A binder for this site on the DUF4399 domain-containing protein from Burkholderiales faces a mixed chemical surface. Loops and short strands place aromatic rings and prolines beside charged side chains and backbone amides. The binder has to cover the nonpolar groups while leaving the polar ones with hydrogen-bond partners or access to water.

Target sequence: MRSYFAWIAAALLAAPAVAADHPWLSSPLRTQQPETYFTNLRDGDSIETPFVLKFGLSRYGLAPIVKPVDGAGHHHLLVNRDLPLDFTKPLPFNDQYIHFGKGQMETVLTFVPGTYTLRLLLADHKHIPYFVYSKPMKITVTKKNEDVDPKTLIQPGVAILEPRSGEPQRPPFRVRLHASGLNVGHVDIQDKGVGHFRLIAERAGAPTERIDLVKGLTEVWLAPPPGNYKLKVELVQNADQQVMATSAPIDLEVPR

The starting design is a helical minibinder of 64 residues: MREKILEILRELRDNATQEVRQAAREMGFTDEDLAEASDLLIEGKSPEEALEKMEKRLERIIRR

In silico complex, binder last:
């Protein structure tokens, strides 16, 4: 008779699962190089200043410079300078080597009239460049509006730059995200005011999908199932998961 | 004023935008002061260490 066996119910703690990438996230081809790019200005354009110049980044994440984060860095803007000859040394700090070490995706240019060749270059927490950079972009500044306060051009918020609302998309398709006046970073950066992008996709008859870009990515490739979606983006503060900003939704059709 | 100088040095290390560099000039940093600050920060000096090394050079601003 087994009547005196004490059953000790051990609480089974599930081991933390190794986090897998969301199944809709698609990898770019291995031969595609990571790069930086400008999202609101093209080679040969003319502008007036102050002007809000916007940055994009593929395959790497943003990270404020507080600590090393593999596969992440911060933007440098090279003004009338070629890429460095030696990628093992820190970039200079001067009027021709400007950096944005808080996780910014944009800057307000205040150049005087003239021609400028601009490049973006991604660097680590010690300002040592990655081989992640833009093509050169030549621009002309036609006027500097001295009566415009550059601070007035910053409108905090987030947006989906690509795809545009209502454009049908065949997977895999690119999603490009933007944050204005807000700081983007890998989730390992817990400093106040640093957030990561979260995509939110809704379609009829299915649970809402939430895709946290925990590596500080600002561009991803998606391969969702066919359907008609409402897609929006949030910026989520890493330290406390508070939503810092939310975009308007876009209409996204993924055809069969 | 010392705290404001320290904040500029932190920003020069972390976030040397056109606005930050202009703010330093408006505070009284010469181009030579900016170059020295940049060299110290690139070497890995903290903003506090950089200010300590530059204290004599920046005395005219500190004493304002």
């Amino acid at each position: 008779m087994r009547s005196y066996f004490a059953w000790i119910a051990a609480a089974l703690l599930a081991a933390p699962a190794v986090a897998a990438d969301h199944p809709w996230l698609s990898s770019p081809l291995r031969t595609q190089q990571p790069e930086t790019y400008f999202t609101n200005l093209r080679d040969g354009d003319s502008i007036e200043t102050p002007f809000v110049l916007k940055f994009g980044l593929s395959r790497y994440g943003l990270a404020p410079i507080v600590k090393p984060v593999d596969g992440a860095g911060h933007h440098h803007l090279l003004v009338n300078r070629d890429l460095p000859l030696d990628f093992t040394k820190p970039l200079p700090f001067n009027d021709q080597y400007i950096h944005f070490g808080k996780g910014q995706m944009e800057t307000v240019l205040t150049f005087v009239p003239g021609t400028y060749t601009l490049r973006l270059l991604l660097a680590d927490h010690k300002h040592i460049p990655y081989f992640v950079y833009s093509k050169p972009m030549k621009i002309t500044v036609t006027k500097k509006n001295e009566d415009v306060d550059p601070k007035t051009l910053i409108q905090p918020g987030v947006a989906i730059l690509e795809p545009r609302s209502g454009e049908p998309q065949r997977p895999p398709f690119r999603v490009r995200l933007h944050a204005s006046g807000l700081n983007v970073g890998h989730v390992d950066i817990q400093d106040k005011g640093v957030g990561h992008f979260r995509l939110i996709a809704e379609r009829a008859g299915a649970p809402t999908e939430r895709i946290d870009l925990v590596k500080g990515l600002t561009e991803v490739w998606l391969a969702p199932p066919p359907g008609n979606y409402k897609l929006k983006v949030e910026l989520v503060q890493n330290a406390d998961q508070q939503v810092m900003a939310t975009s308007a939704p876009i209409d996204l059709e993924v055809p069969r | 004023m010392r705290e404001k100088i320290l904040e500029i040095l932190r920003e020069l290390r972390d976030n040397a935008t056109q606005e930050v560099r202009q703010a330093a000039r408006e505070m009284g940093f010469t181009d030579e002061d900016l170059a020295e600050a940049s060299d110290l920060l690139i070497e890995g000096k903290s903003p506090e260490e950089a200010l300590e090394k530059m204290e004599k050079r920046l005395e005219r601003i500190i004493r304002r």

All structures and binding outcomes here are computed predictions, and none comes from a laboratory assay. Substitutions are always in the binder, and each variant is compared with the parent, the best design up to that point.

What does Q18->H do in the second helix? Predicted binding is improved, and this variant becomes the parent. Glutamine packs against target I98 and F111 and hydrogen-bonds to target T110. Histidine keeps both nonpolar contacts but trades T110 for target D95, touching it and bonding to its backbone. The ring may suit a spot that offers both packing and a polar partner.

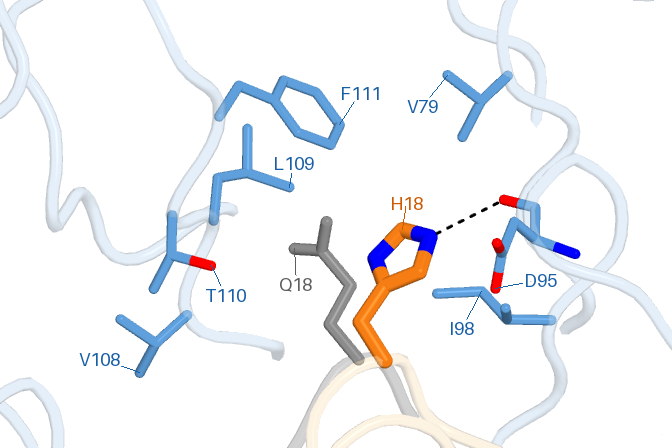
Q18->H, with the old side chain in gray, the new one in orange, and target residues including D95, I98, T110 and F111 in blue. The close-ups each come from a single predicted structure, whose polar contacts are dashed; some don't hold up in repeat predictions, and the text doesn't count them.

How does I42->S, in the third helix, fare? It ranks far lower. Isoleucine lies across target P90, P92 and F93, whereas serine reaches only F93, and binder H18 also stops packing against target D95. A small polar side chain probably leaves too much of this nonpolar loop uncovered.

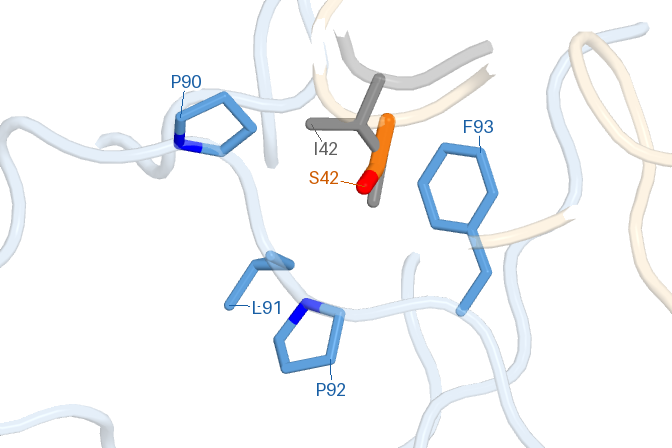
I42->S beside target P90, L91, P92 and F93.

What happens when H18->Y and I42->F come together? Predicted affinity is much lower. Tyrosine retains target I98 and F111 but loses D95, while phenylalanine shifts from target F93 toward L91. Smaller rearrangements follow elsewhere, including loss of the backbone bond from binder D14 to target G101. The larger rings may displace the binder, though the cost cannot be assigned to either one.

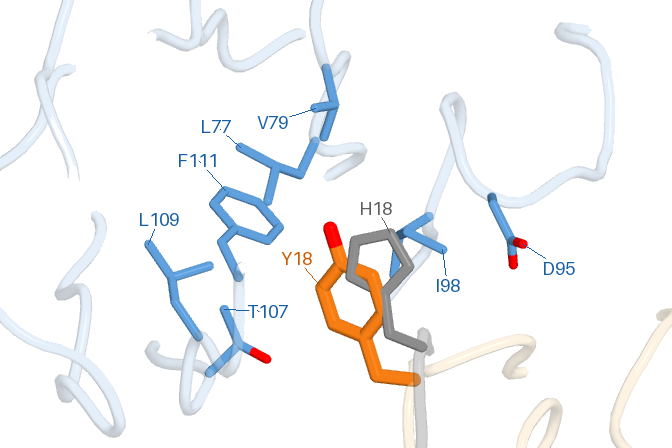
H18->Y among target residues including D95, I98, L109 and F111.

And R13->E, in the first helix, paired with I42->V? Predicted binding is greatly reduced. The backbone at position 13 keeps its hydrogen bond to target H99 but loses the one to H127. The shorter valine no longer reaches target P92, and binder H18 lets go of target D95 and I98. Either substitution could be behind this widespread loosening.

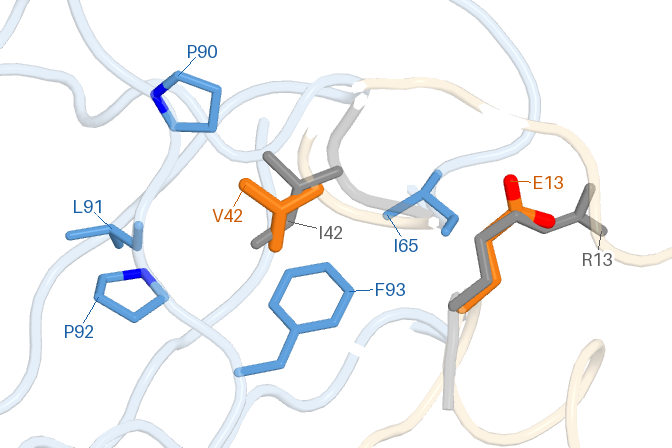
R13->E and I42->V, with target I65 and P90 through F93.

What comes of A16->I, in the loop between the first two helices? This substitution is predicted to impair binding severely. Alanine sits against target H99, and their backbones share a hydrogen bond. With isoleucine, the binder cannot be placed reliably. A plausible reading is that such close approach leaves no room for a branched side chain.

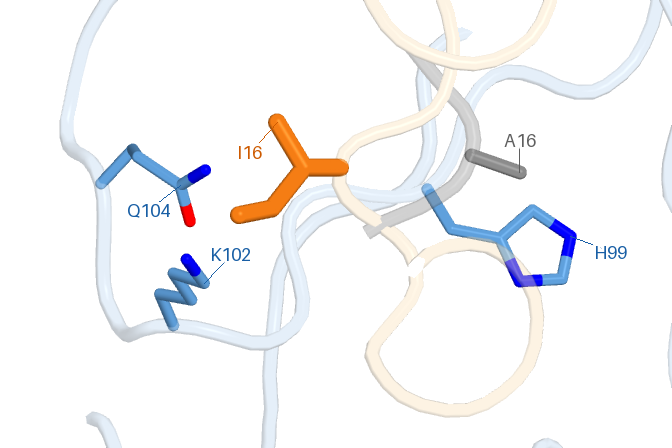
A16->I near target H99, K102 and Q104.

How does the third helix respond to L41->K? The variant ranks far below the parent. Leucine only grazes target F93, yet lysine leaves the binding geometry uncertain. That slight contact does not explain so large an effect, although a charge near the aromatic ring may be costly to bury.

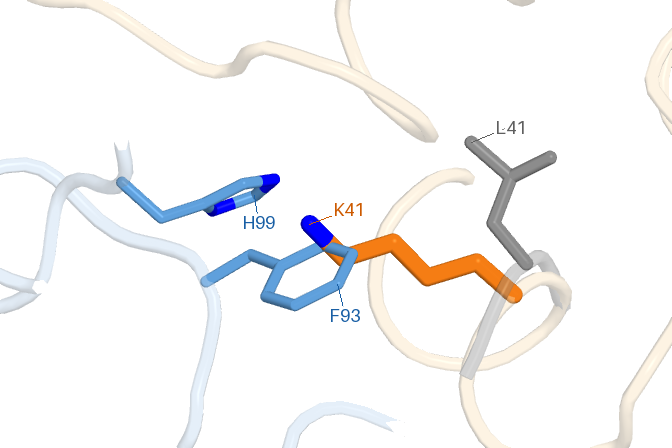
L41->K, overlaid on the parent's pose, with target F93 and H99.

What is the effect of R13->K? Predicted affinity is lower. The positive charge and the backbone bond to target H99 remain, but the backbone bond to target H127 disappears, as it does in the glutamate variant. Arginine may help position the main chain in a way that charge alone does not.

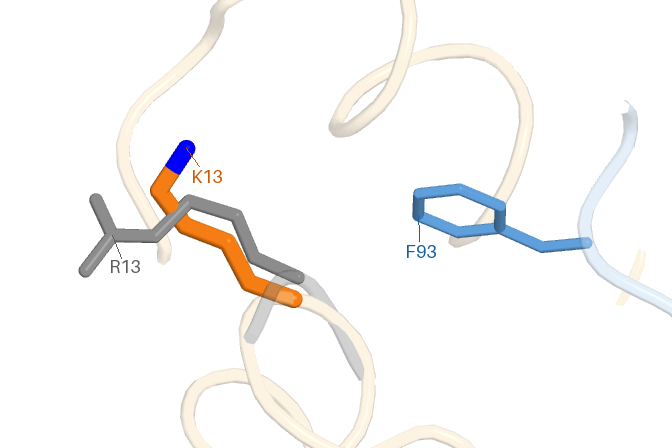
R13->K shown with target F93.

Where does T17->Y, in the binder's loop, rank? It ranks much lower. Threonine rests against target F100, and the tyrosine variant has no dependable bound arrangement. An aromatic neighbor does not guarantee ring stacking, and the space here may be too tight for it.

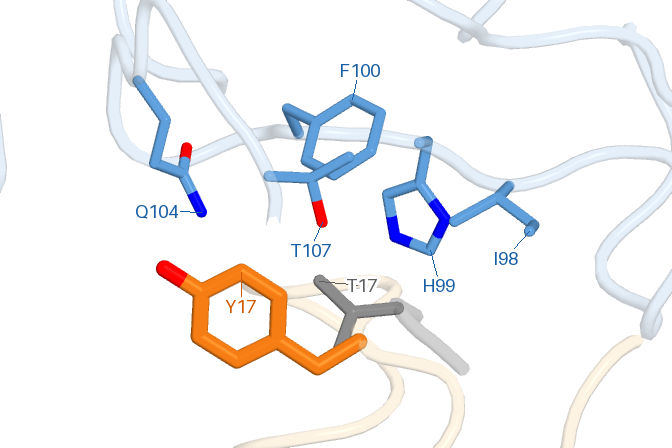
T17->Y near target I98, H99, F100, Q104 and T107.

What follows from combining S38->T and I42->L in the third helix? Predicted binding is sharply reduced. In the parent, both positions touch target F93, and isoleucine also covers target P90 and P92. The variant gives no trustworthy complex to compare. Both substitutions are chemically conservative but alter branching, which suggests that shape matters at one or both positions.

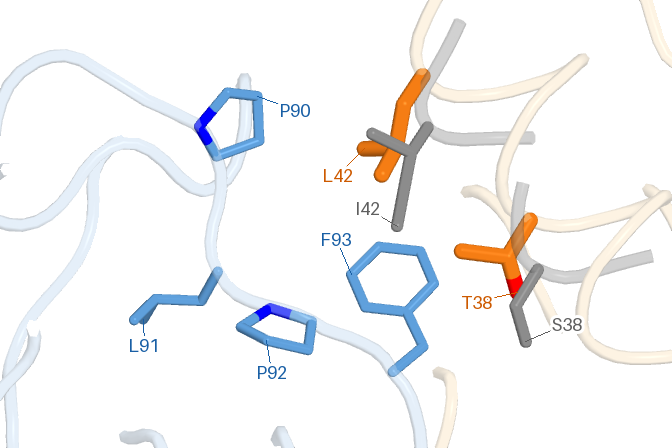
S38->T and I42->L beside target P90 through F93.

What about I42->Y on its own? Predicted affinity is far lower. Isoleucine's fit against target P90, P92 and F93 gives way to an unresolved binding mode. With the serine result, and less directly the paired substitutions, this suggests a preference for isoleucine's particular size and shape.

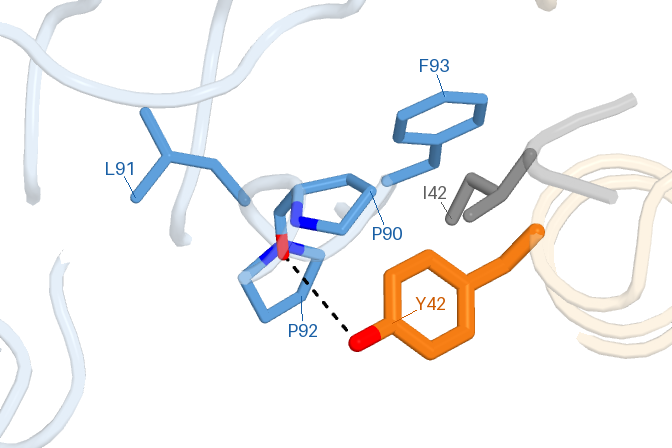
I42->Y with target P90, L91, P92 and F93.

How does R21->L, in the second helix, compare? It ranks higher and is carried forward alongside H18. Arginine touches target N94 and forms a salt bridge with target D95, while leucine simply packs against both. Binder A16 and L41 now pack against target F93, and the backbone of binder L12 bonds to target H99, although binder I42 loses target P92. Closer seating may outweigh the salt bridge, since such pairs often contribute little when exposed to water.

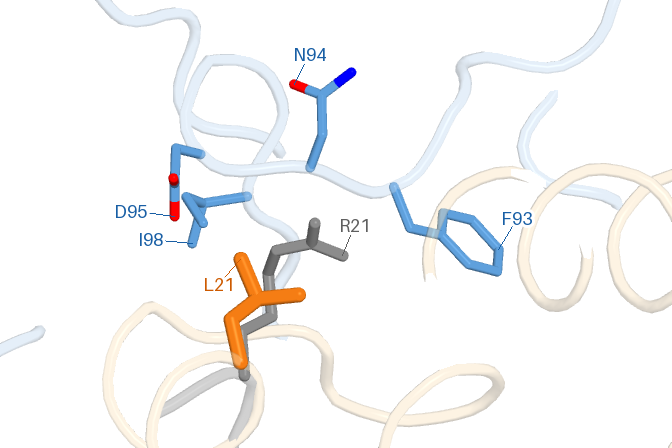
R21->L beside target F93, N94, D95 and I98.

What does H18->M do in this parent? Predicted binding is essentially unchanged, so histidine stays. Methionine gives up target D95 and lies against target I98, L109, T110 and F111, while binder L21 also loses touch with D95. The added packing may roughly repay the lost hydrogen bond.

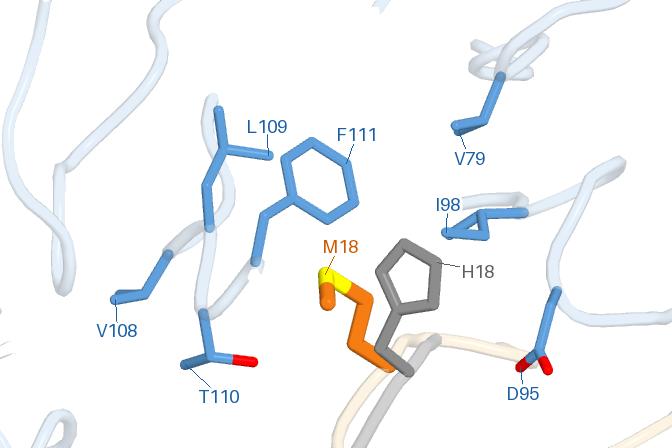
H18->M among target residues including D95, I98, L109, T110 and F111.

And the neighboring substitution, E19->Q? It ranks about level with the parent and is not kept. A salt bridge to target K151 is replaced by a hydrogen bond to the backbone of target V108. The two interactions may be of similar value, or neither may matter much.

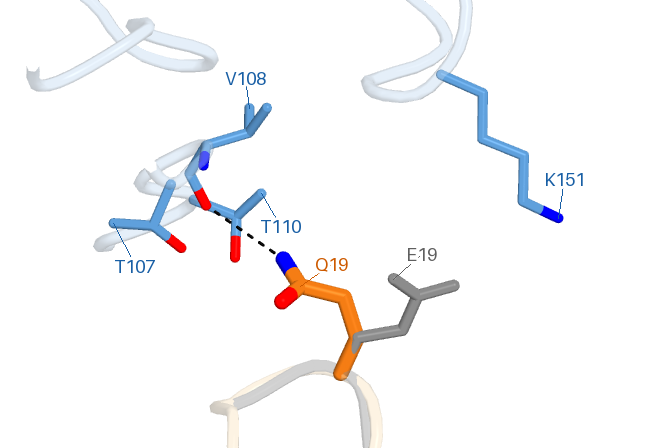
E19->Q with target T107, V108, T110 and K151.

What happens with T17->R? It is predicted to impair binding strongly. Arginine still touches target F100, and binder L12 gains target F93. However, binder R13 and N15 lose their backbone bonds to target H127 and H99, respectively, and binder A16 parts from F93. As with tyrosine, a large side chain here seems to disturb how the loop sits.

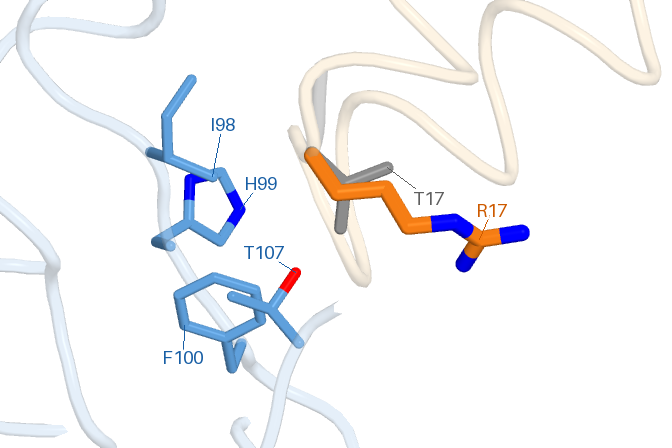
T17->R near target I98, H99, F100 and T107.

How do N15->Y in the loop and S38->W in the third helix fare together? The pair ranks far lower. Asparagine hydrogen-bonds to target Q104, touches K102 and bonds through its backbone to H99. Serine touches target F93 and bonds to its backbone. The variant cannot be positioned with confidence, perhaps because one or both rings crowd a space suited to a small polar group.

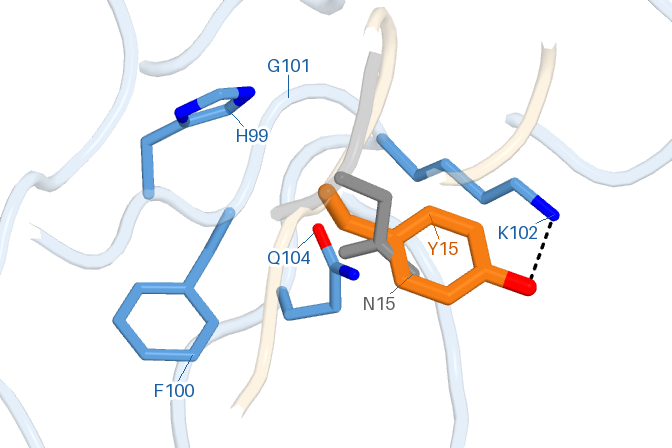
N15->Y beside target H99 through K102 and Q104.

What results from H18->Q together with L41->F? Predicted binding is improved, and both are kept. Glutamine exchanges target D95 for its original hydrogen bonds to T110, still packing against I98 and F111. Phenylalanine, like leucine, meets target F93. Binder L12 also reaches F93, binder N15 bonds to the backbone of target G101, binder I42 trades F93 for target P92, and binder L21 loses D95. Ring-to-ring packing is a plausible contributor, but neither substitution is tested alone in this parent.

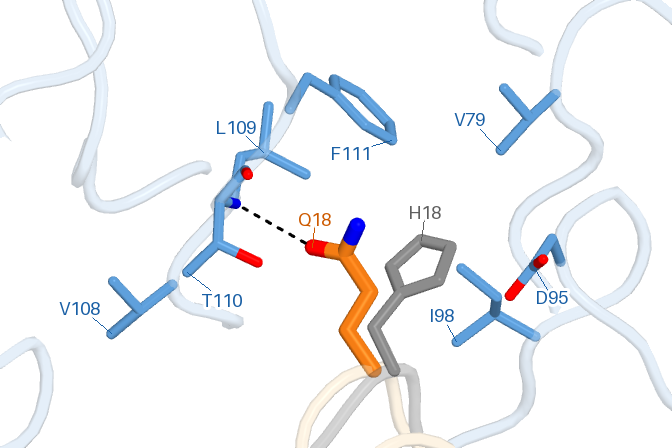
H18->Q among target residues including D95, I98, T110 and F111.

This last variant is the best overall. It differs from the start only by R21->L and L41->F, ranks far higher, and has a confidently predicted interface.

Final sequence: MREKILEILRELRDNATQEVLQAAREMGFTDEDLAEASDLFIEGKSPEEALEKMEKRLERIIRR

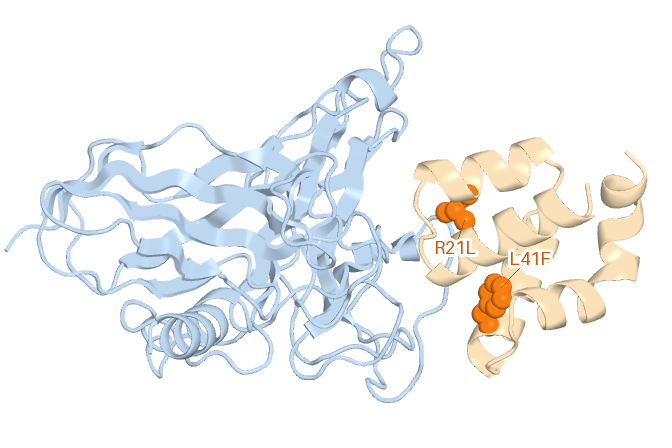
The whole final complex, with the target in pale blue, the binder in pale orange, and the R21->L and L41->F side chains as orange spheres.

Against this target, the predictions favor a binder whose main chain at positions 12 to 16 hydrogen-bonds to target H99, G101 and H127. That arrangement appears best served by arginine at 13 and a compact loop of N15, A16 and T17. They also favor nonpolar cover for target P90, P92 and F93, supplied by binder L12, F41 and I42, with a small serine at 38. Support for binder N15, S38 and F41 comes only from paired substitutions.

In the second helix, leucine is preferred to arginine at 21. Position 18 accepts glutamine, histidine or methionine against target I98 and F111, and position 19 need not be charged. The predictions argue against bulk at 16 or 17, lysine at 41, and replacing isoleucine at 42 with either a small polar residue or a large ring.